# Editing an antibody Fv against a Serratia phosphoribosyltransferase family protein

Target sequence: MKLGAFLMPAHPRYRSCLFLNGVEPGDNVYIVDDLISTGGALVGLISAVRKAGAEVSGILCVVEKRNYGGARRVFEATGISVQSLIEVDVSGEHSVVVGVNY

Starting Fv, each chain numbered sequentially: VH: QVQLVQSGAEVKKPGASVKLSCKASGYTSTNYVMHWVRQAPGQSLEWLGWIHPKYGLTQYSQKFQDRVTITRDTSARTSYMELSSLRSGDTAVYFCARNDQFLESLIMYYWGKGTLVTVSS VL: DIQMTQSPDSLAVSLGERATINCKSSQSLPPNDLTRSTLAWYQQKPGQPPKVLIYWASTRASGVPDRFSASGSGTDFTLTISSLQAADVAVYYCHQSLNKRSTFGQGTKVEIK

Backbone model:
Amino acid sequence: MKLGAFLMPAHPRYRSCLFLNGVEPGDNVYIVDDLISTGGALVGLISAVRKAGAEVSGILCVVEKRNYGGARRVFEATGISVQSLIEVDVSGEHSVVVGVNY
Amino acid sequence: QVQLVQSGAEVKKPGASVKLSCKASGYTSTNYVMHWVRQAPGQSLEWLGWIHPKYGLTQYSQKFQDRVTITRDTSARTSYMELSSLRSGDTAVYFCARNDQFLESLIMYYWGKGTLVTVSS
Amino acid sequence: DIQMTQSPDSLAVSLGERATINCKSSQSLPPNDLTRSTLAWYQQKPGQPPKVLIYWASTRASGVPDRFSASGSGTDFTLTISSLQAADVAVYYCHQSLNKRSTFGQGTKVEIK
Repeated sequence: MKLGAFLMPAHPRYRSCLFLNGVEPGDNVYIVDDLISTGGALVGLISAVRKAGAEVSGILCVVEKRNYGGARRVFEATGISVQSLIEVDVSGEHSVVVGVNY
Repeated sequence: QVQLVQSGAEVKKPGASVKLSCKASGYTSTNYVMHWVRQAPGQSLEWLGWIHPKYGLTQYSQKFQDRVTITRDTSARTSYMELSSLRSGDTAVYFCARNDQFLESLIMYYWGKGTLVTVSS
Repeated sequence: DIQMTQSPDSLAVSLGERATINCKSSQSLPPNDLTRSTLAWYQQKPGQPPKVLIYWASTRASGVPDRFSASGSGTDFTLTISSLQAADVAVYYCHQSLNKRSTFGQGTKVEIK
């Protein structure tokens, strides 16, 4: 199993380079990331890994913005359940911890 | 590790409904899919559907979609499967099964021991 | 829904010999898409729940002996037991989950000849 971490911008004005170093056909990849918001970056990453001929066994994010629905989007698009250590709801000017999974 | 504890055997009349439960214990993962699968005596496995308890999302077999309802109680870590309009052909062992947290949600890695439902006139 | 057809329905093989089970899907099960179908094989012994042997078409689950192997793509898939042992007497099911809707094959009973 290969472990990769990809930092995708949470803010729409940033761009980052996505690299699939060391992903080969037949690999089993587990994705670790710091934050999931809308899930678009993770859907894209999963698609890229699959196009390289590898499989994604799961995803761990440190923080999930639960009310943004990204983990649900990833599941609906890819069948992969995102595991999160800390779940927060972001509302206006504040964040409230709504789950801890460690 | 993960244990799936299913409710006890049921005996039902044709036309009744049955509601079975499956409680997950052991690991504290919050994000998984629970499947329901049945097997009539001496017959093949039949997939009934799944629920994602966190999101309340469900998917049902085309054959059973008019009679099966899968629900959950996330606080009790319990999934329920209700089958209505029972007939003798519904006599079977009913299993729950779920994925491992490190594997794709559609792989049935952990299985309950099954619940026998007998439908007799 | 996608139908999964196994052949043969039953198979008798001498101890130590190769057992081969075929599975054919009514539609192609593509290897690369966002809602990838997970082709899997399950083993069921009498009085027990099923146990996953193979997932993602060819990956052995933890603790499964290497005499179990599987291959295939598109519509045609194969499970092979390279040297049948007494513990391998069971019913074997292929399983697909394209678009998150699952179907099992009808099963193949493997016995010692």

All structures here are modeled, and every effect on binding is a prediction rather than a measurement.

## VH T to S at position 30 and Y to H at position 55

VH T30 in CDR-H1 touches target N101, and VH Y55 in CDR-H2 lies against the target's helical A71 and R72. This candidate's predicted association is favored over the starting design's, so it becomes the parent sequence. VH S30 loses its contact, while VH H55 keeps both partners and adds target F75. The smaller ring may fit the helix better.

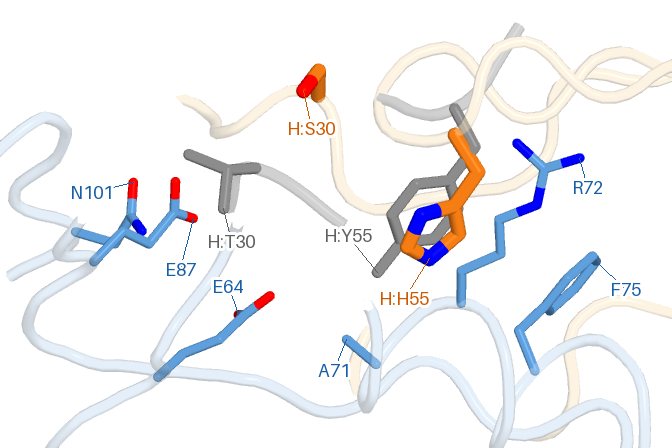
VH Y to H at 55 and T to S at 30 near target F75 and N101, with old side chains gray, new ones orange and target residues blue. Throughout, dashed lines are the polar contacts of just the one model drawn; the text follows the consensus of the predictions, so the two can differ.

## VH L to R at position 57 and VL L to F at position 34

VH L57 rests on target R72, F75 and E76. VL L34 in CDR-L1 contacts target S47, and its backbone hydrogen-bonds to target R50. With these edits, the target is expected to find the binder a far looser partner. No reliable complex emerges, though arginine beside target R72 could be repelled. As with any losing candidate, both edits are dropped.

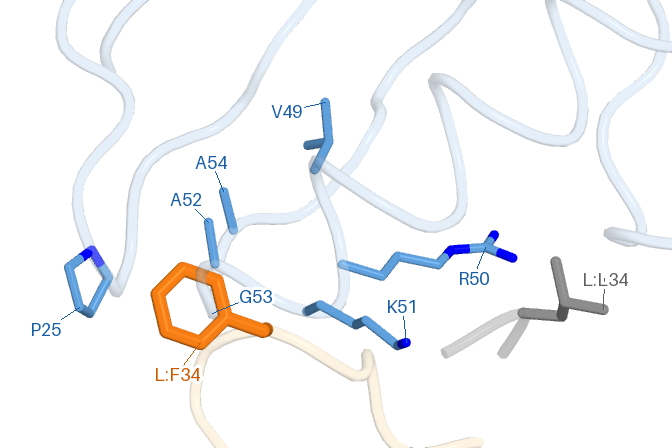
VL L to F at 34, overlaid on the parent's pose near target R50 and K51.

## VL D to Y at position 33 and R to E at position 36

VL D33 hydrogen-bonds to target S47 and touches K51, while VL R36 forms a salt bridge with target E55. The edits are predicted to impair binding. VL Y33 meets target R50, and VL E36 lies by target T78 and G79. Losing the salt bridge and hydrogen bond is a likely cause.

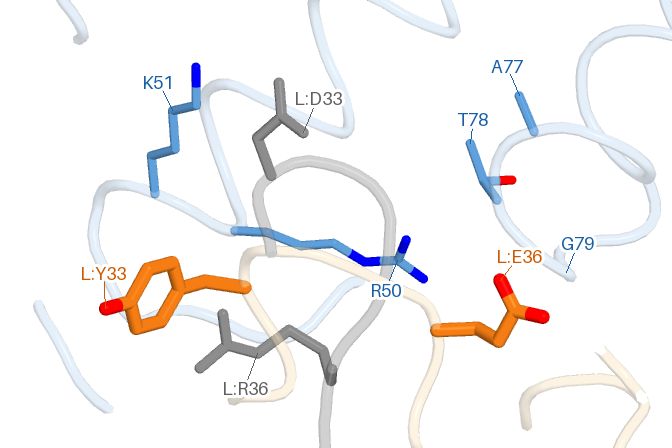
VL R to E at 36 and D to Y at 33 near target R50 and T78, with the parent overlaid on the new pose.

## VL L to Y at position 34 and W to G at position 56

VL L34 sits against target S47, and VL W56 in CDR-L2 covers target E55, V56 and S57. Modeled association is disfavored relative to the parent sequence. VL Y34 adds target V43 and T78, but VL G56 only grazes target E55. Removing the broad tryptophan ring probably outweighs any gain.

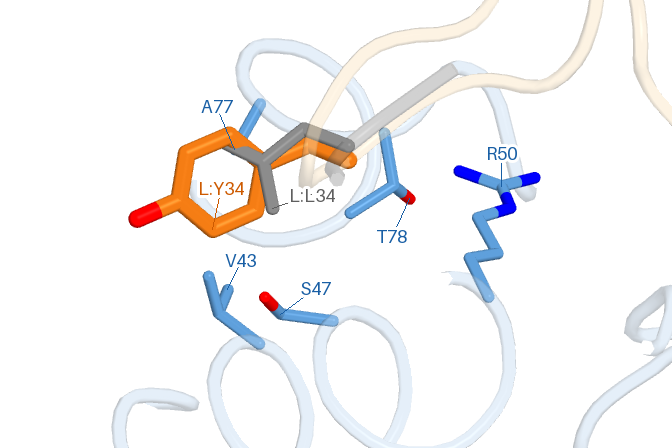
VL L to Y at 34 near target V43, S47 and T78.

## VH N to Y at position 31 and VL T to E at position 35

VH N31 hydrogen-bonds to the backbone of target V82 and touches Q83; VL T35 has no stable partner. The target is predicted to find this candidate a looser partner. VH Y31 trades that bond for new ones to target S84, E87 and N101, while VL E35 brushes target R50, A77 and T78. These contacts do not readily explain the decline.

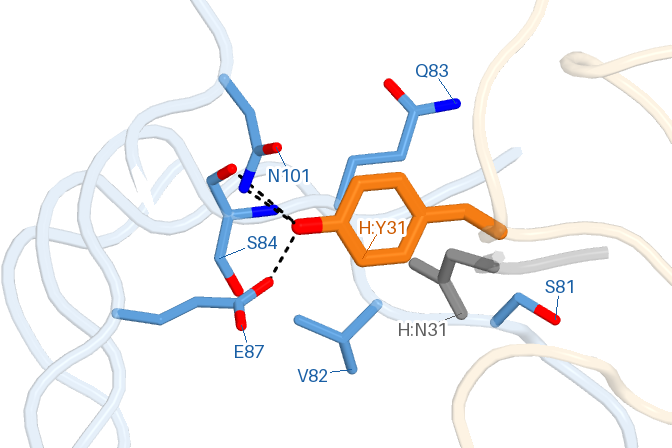
VH N to Y at 31 near target S84, E87 and N101.

## VH E to D at position 104 and VL L to Y at position 34

VH E104 in CDR-H3 forms a salt bridge with target R50, which also bonds to the VL L34 backbone. The pair probably impairs binding in the model. Both links vanish, as does a backbone bond between VH S105 and target G79, and VL Y34 now meets target K51. Aspartate may be too short for the bridge.

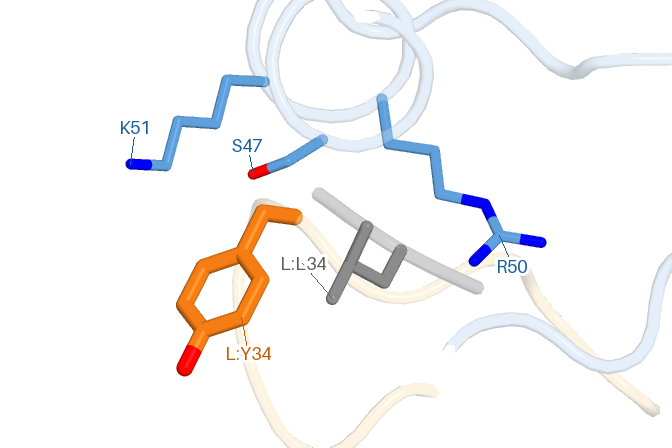
VL L to Y at 34 near target R50 and K51, with the parent overlaid on the new pose.

## VH L to F at position 57 and L to I at position 103

VH L57 lies on the target helix bearing F75, while VH L103 only skims target S57. Predicted association is strongly disfavored relative to the parent sequence. The candidate finds no dependable pose, perhaps because a rigid ring fits poorly in the leucine's place.

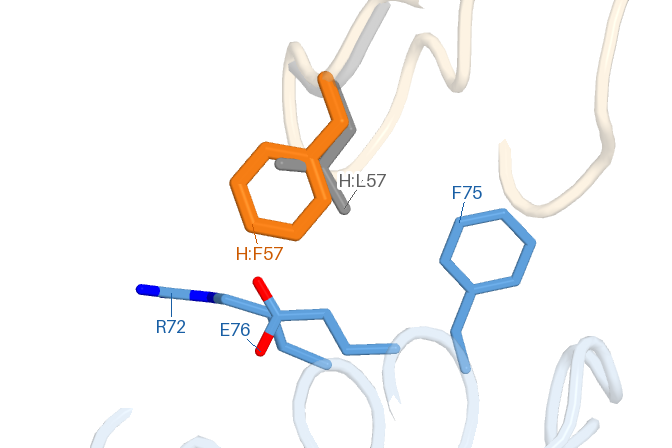
VH L to F at 57 near target R72, F75 and E76.

## VH L to F at position 57 and E to R at position 104

These edits replace the same helix-facing leucine and the acidic partner of target R50. The target is expected to find this binder a much looser partner. Again the pose is unresolved, and reversing the charge near target R50 may compound a poor fit at VH 57.

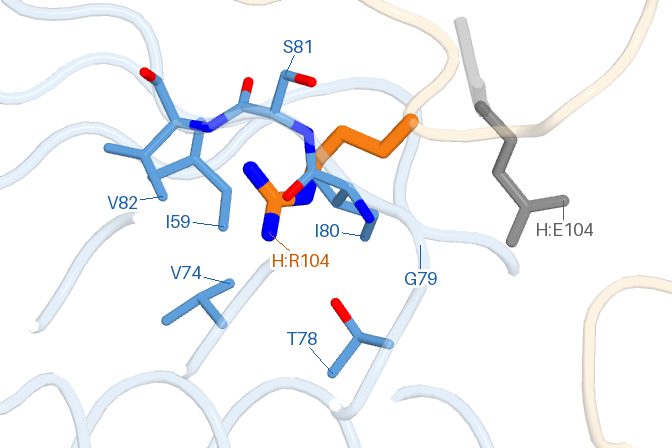
VH E to R at 104, overlaid on the parent's pose near target T78, G79 and I80.

## VH L to D at position 57 and VL L to Y at position 34

The two leucines contact separate target helices, at F75 and S47 respectively. Replacing them is predicted to impair binding severely, and no credible complex forms. Basic, aromatic and acidic replacements at VH 57 now share this result, suggesting that leucine's shape and nonpolar character both matter, although none is tested alone.

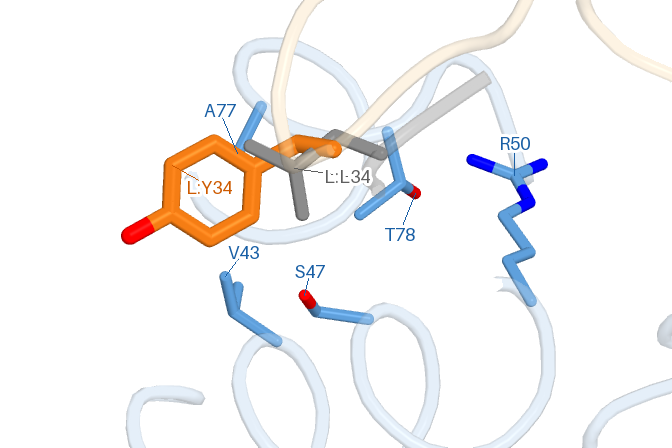
VL L to Y at 34 near target V43, S47 and R50.

## VH S to R at position 30 and L to F at position 106

Neither VH S30 nor VH L106 in CDR-H3 has a lasting target contact. Computed association is favored over the parent sequence, and both edits are carried forward. VH R30 forms a salt bridge with target E87. VH F106 meets target G79 and F75, which VH S105 ceases to touch. The charge pair, the aromatic contact or both could explain the gain.

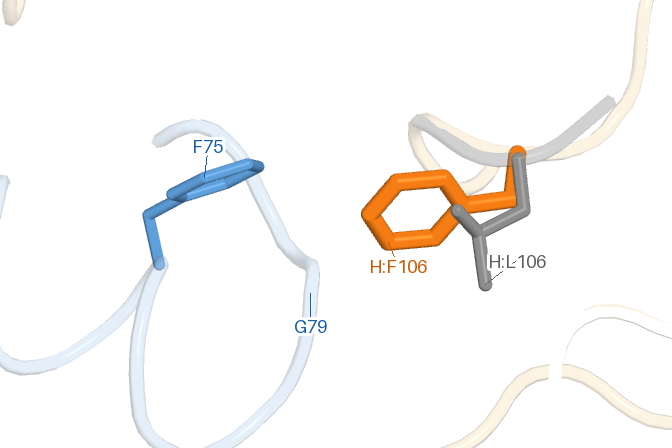
VH L to F at 106 near target F75 and G79.

## VH Y to T at position 27 and T to P at position 28

Neither CDR-H1 residue consistently reaches the target. With these edits, the target is predicted to find the binder a tighter partner, so the candidate becomes the parent sequence. VH T27 stays clear, and VH P28 just brushes target Q83. Contacts explain little here, though proline might stiffen the loop in a useful shape.

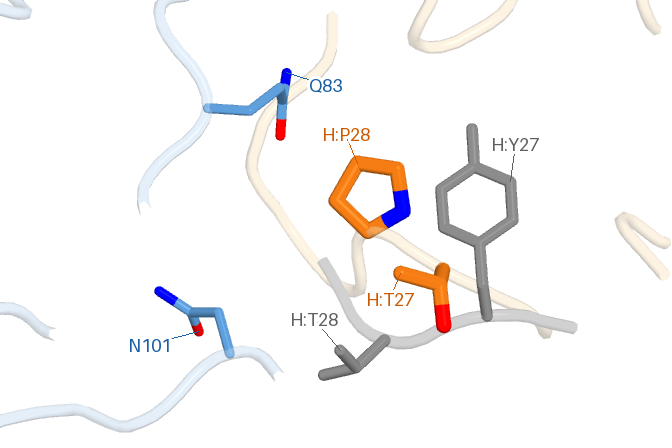
VH T to P at 28 and Y to T at 27 near target Q83 and N101.

## VH H to Q at position 52 and VL L to N at position 34

VH H52 touches target F75 and hydrogen-bonds to S81; VL L34 contacts target S47 and R50. The edits are expected to impair binding greatly. VH Q52 keeps only target F75, VL N34 scarcely reaches target R50, and the VH E104 salt bridge disappears. Losses in both chains likely outweigh new CDR-H1 contacts.

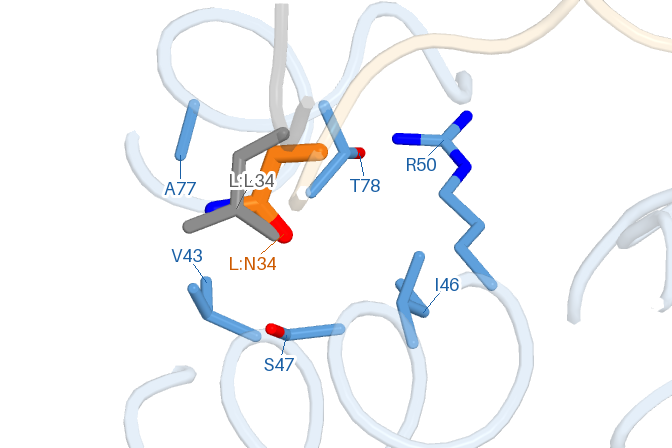
VL L to N at 34 near target S47 and R50.

## VL R to L at position 36 and K to L at position 100

VL R36 pairs with target E55, and VL K100 in CDR-L3 hydrogen-bonds to the backbone of target E76. Modeled association is heavily disfavored relative to the parent sequence. Both leucines make only glancing contact, probably because they lack the reach and polar tips of the originals.

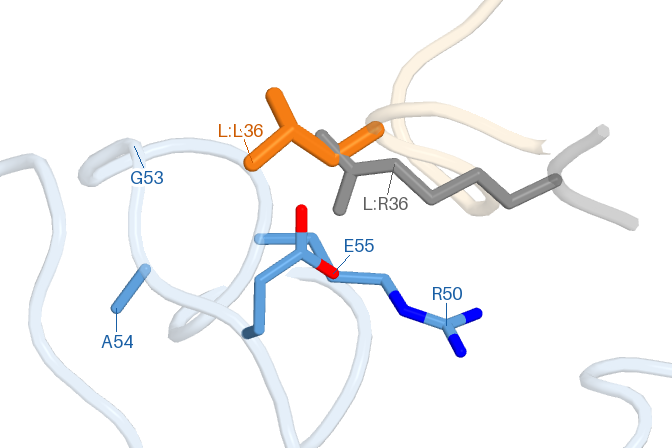
VL R to L at 36 near target R50 and E55, with the parent overlaid on the new pose.

## VH K to E at position 54 and L to T at position 103

VH K54 forms salt bridges with target E64 and E87, while VH L103 grazes target S57. The target is predicted to find this candidate a far looser partner. VH T103 keeps the same faint contact, but VH E54 loses both bridges and sits near the like-charged target E87, making charge reversal the likelier cause.

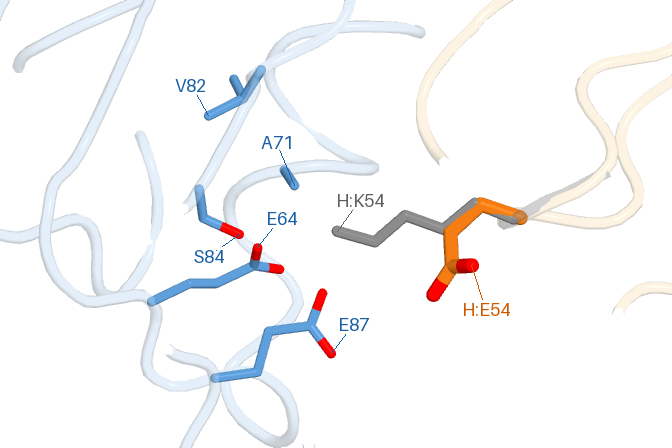
VH K to E at 54 near target E64 and E87.

## VH Y to A at position 32 and VL L to I at position 34

VH Y32 lightly touches target S81, and VL L34 contacts target S47 and R50. The pair is expected to impair binding. VL I34 keeps those contacts and adds target T78, while VH A32 makes none. Neighboring VH N31 shifts a backbone bond from target Q83 to S81, hinting that the tyrosine supports the loop.

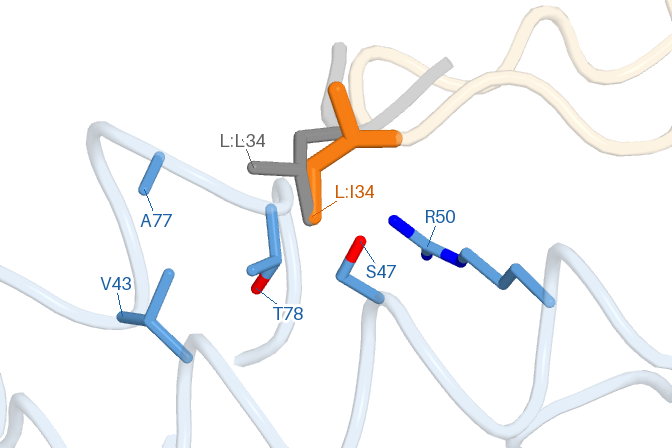
VL L to I at 34 near target S47, R50 and T78.

## VH N to M at position 31 and VL T to M at position 35

VH N31 hydrogen-bonds to target V82 and Q83, while VL T35 skims target A77. Predicted association is disfavored relative to the parent sequence. VH M31 touches target Q83, S84 and N101 and bonds to S81 through its backbone; VL M35 meets target T78. These gains may not repay the loss of the asparagine's bonds and the VH E104 salt bridge.

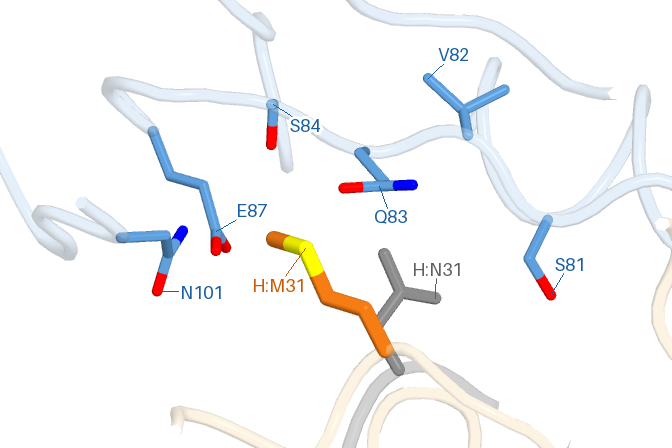
VH N to M at 31 near target V82, Q83 and S84.

## The resulting design

The best design differs from the start only in VH, carrying T27, P28, R30, H55 and F106. It is predicted to bind far better, with a confidently modeled interface.

Final sequence: VH: QVQLVQSGAEVKKPGASVKLSCKASGTPSRNYVMHWVRQAPGQSLEWLGWIHPKHGLTQYSQKFQDRVTITRDTSARTSYMELSSLRSGDTAVYFCARNDQFLESFIMYYWGKGTLVTVSS VL: DIQMTQSPDSLAVSLGERATINCKSSQSLPPNDLTRSTLAWYQQKPGQPPKVLIYWASTRASGVPDRFSASGSGTDFTLTISSLQAADVAVYYCHQSLNKRSTFGQGTKVEIK

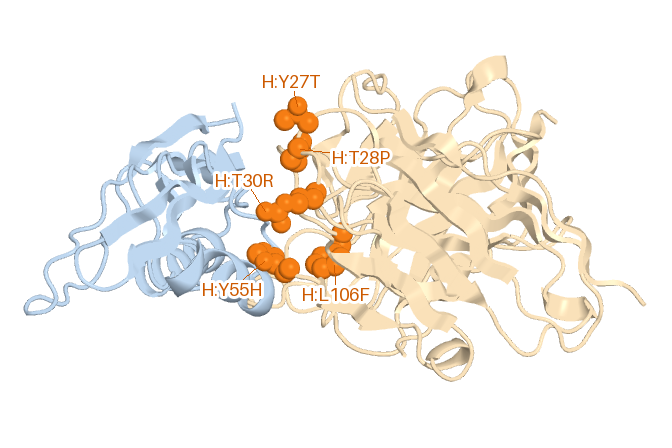
The final complex, with the target pale blue, the binder pale orange and side chains that differ from the start as orange spheres.

## What the target wants

The predictions favor enclosing target F75 with nonpolar and ring-bearing side chains: VH V33, W50, H52, H55, L57 and F106. VL L34 and W56 supply further surface contact, at target S47 and E55 to S57 respectively.

Around this core, they favor long, complementary charges: VH K54 and R30 at the target's E64 and E87 patch, VH E104 at target R50, and VL R36 at target E55. Hydrogen bonds come from VH N31, H52 and S105 along target G79 to Q83, and from VL K100 to target E76.

Because edits come in pairs, individual effects remain inferences. Still, the predictions argue against replacing VH L57 or VL L34, stripping away the VL W56 ring, or reversing, shortening or neutralizing side chains that form salt bridges.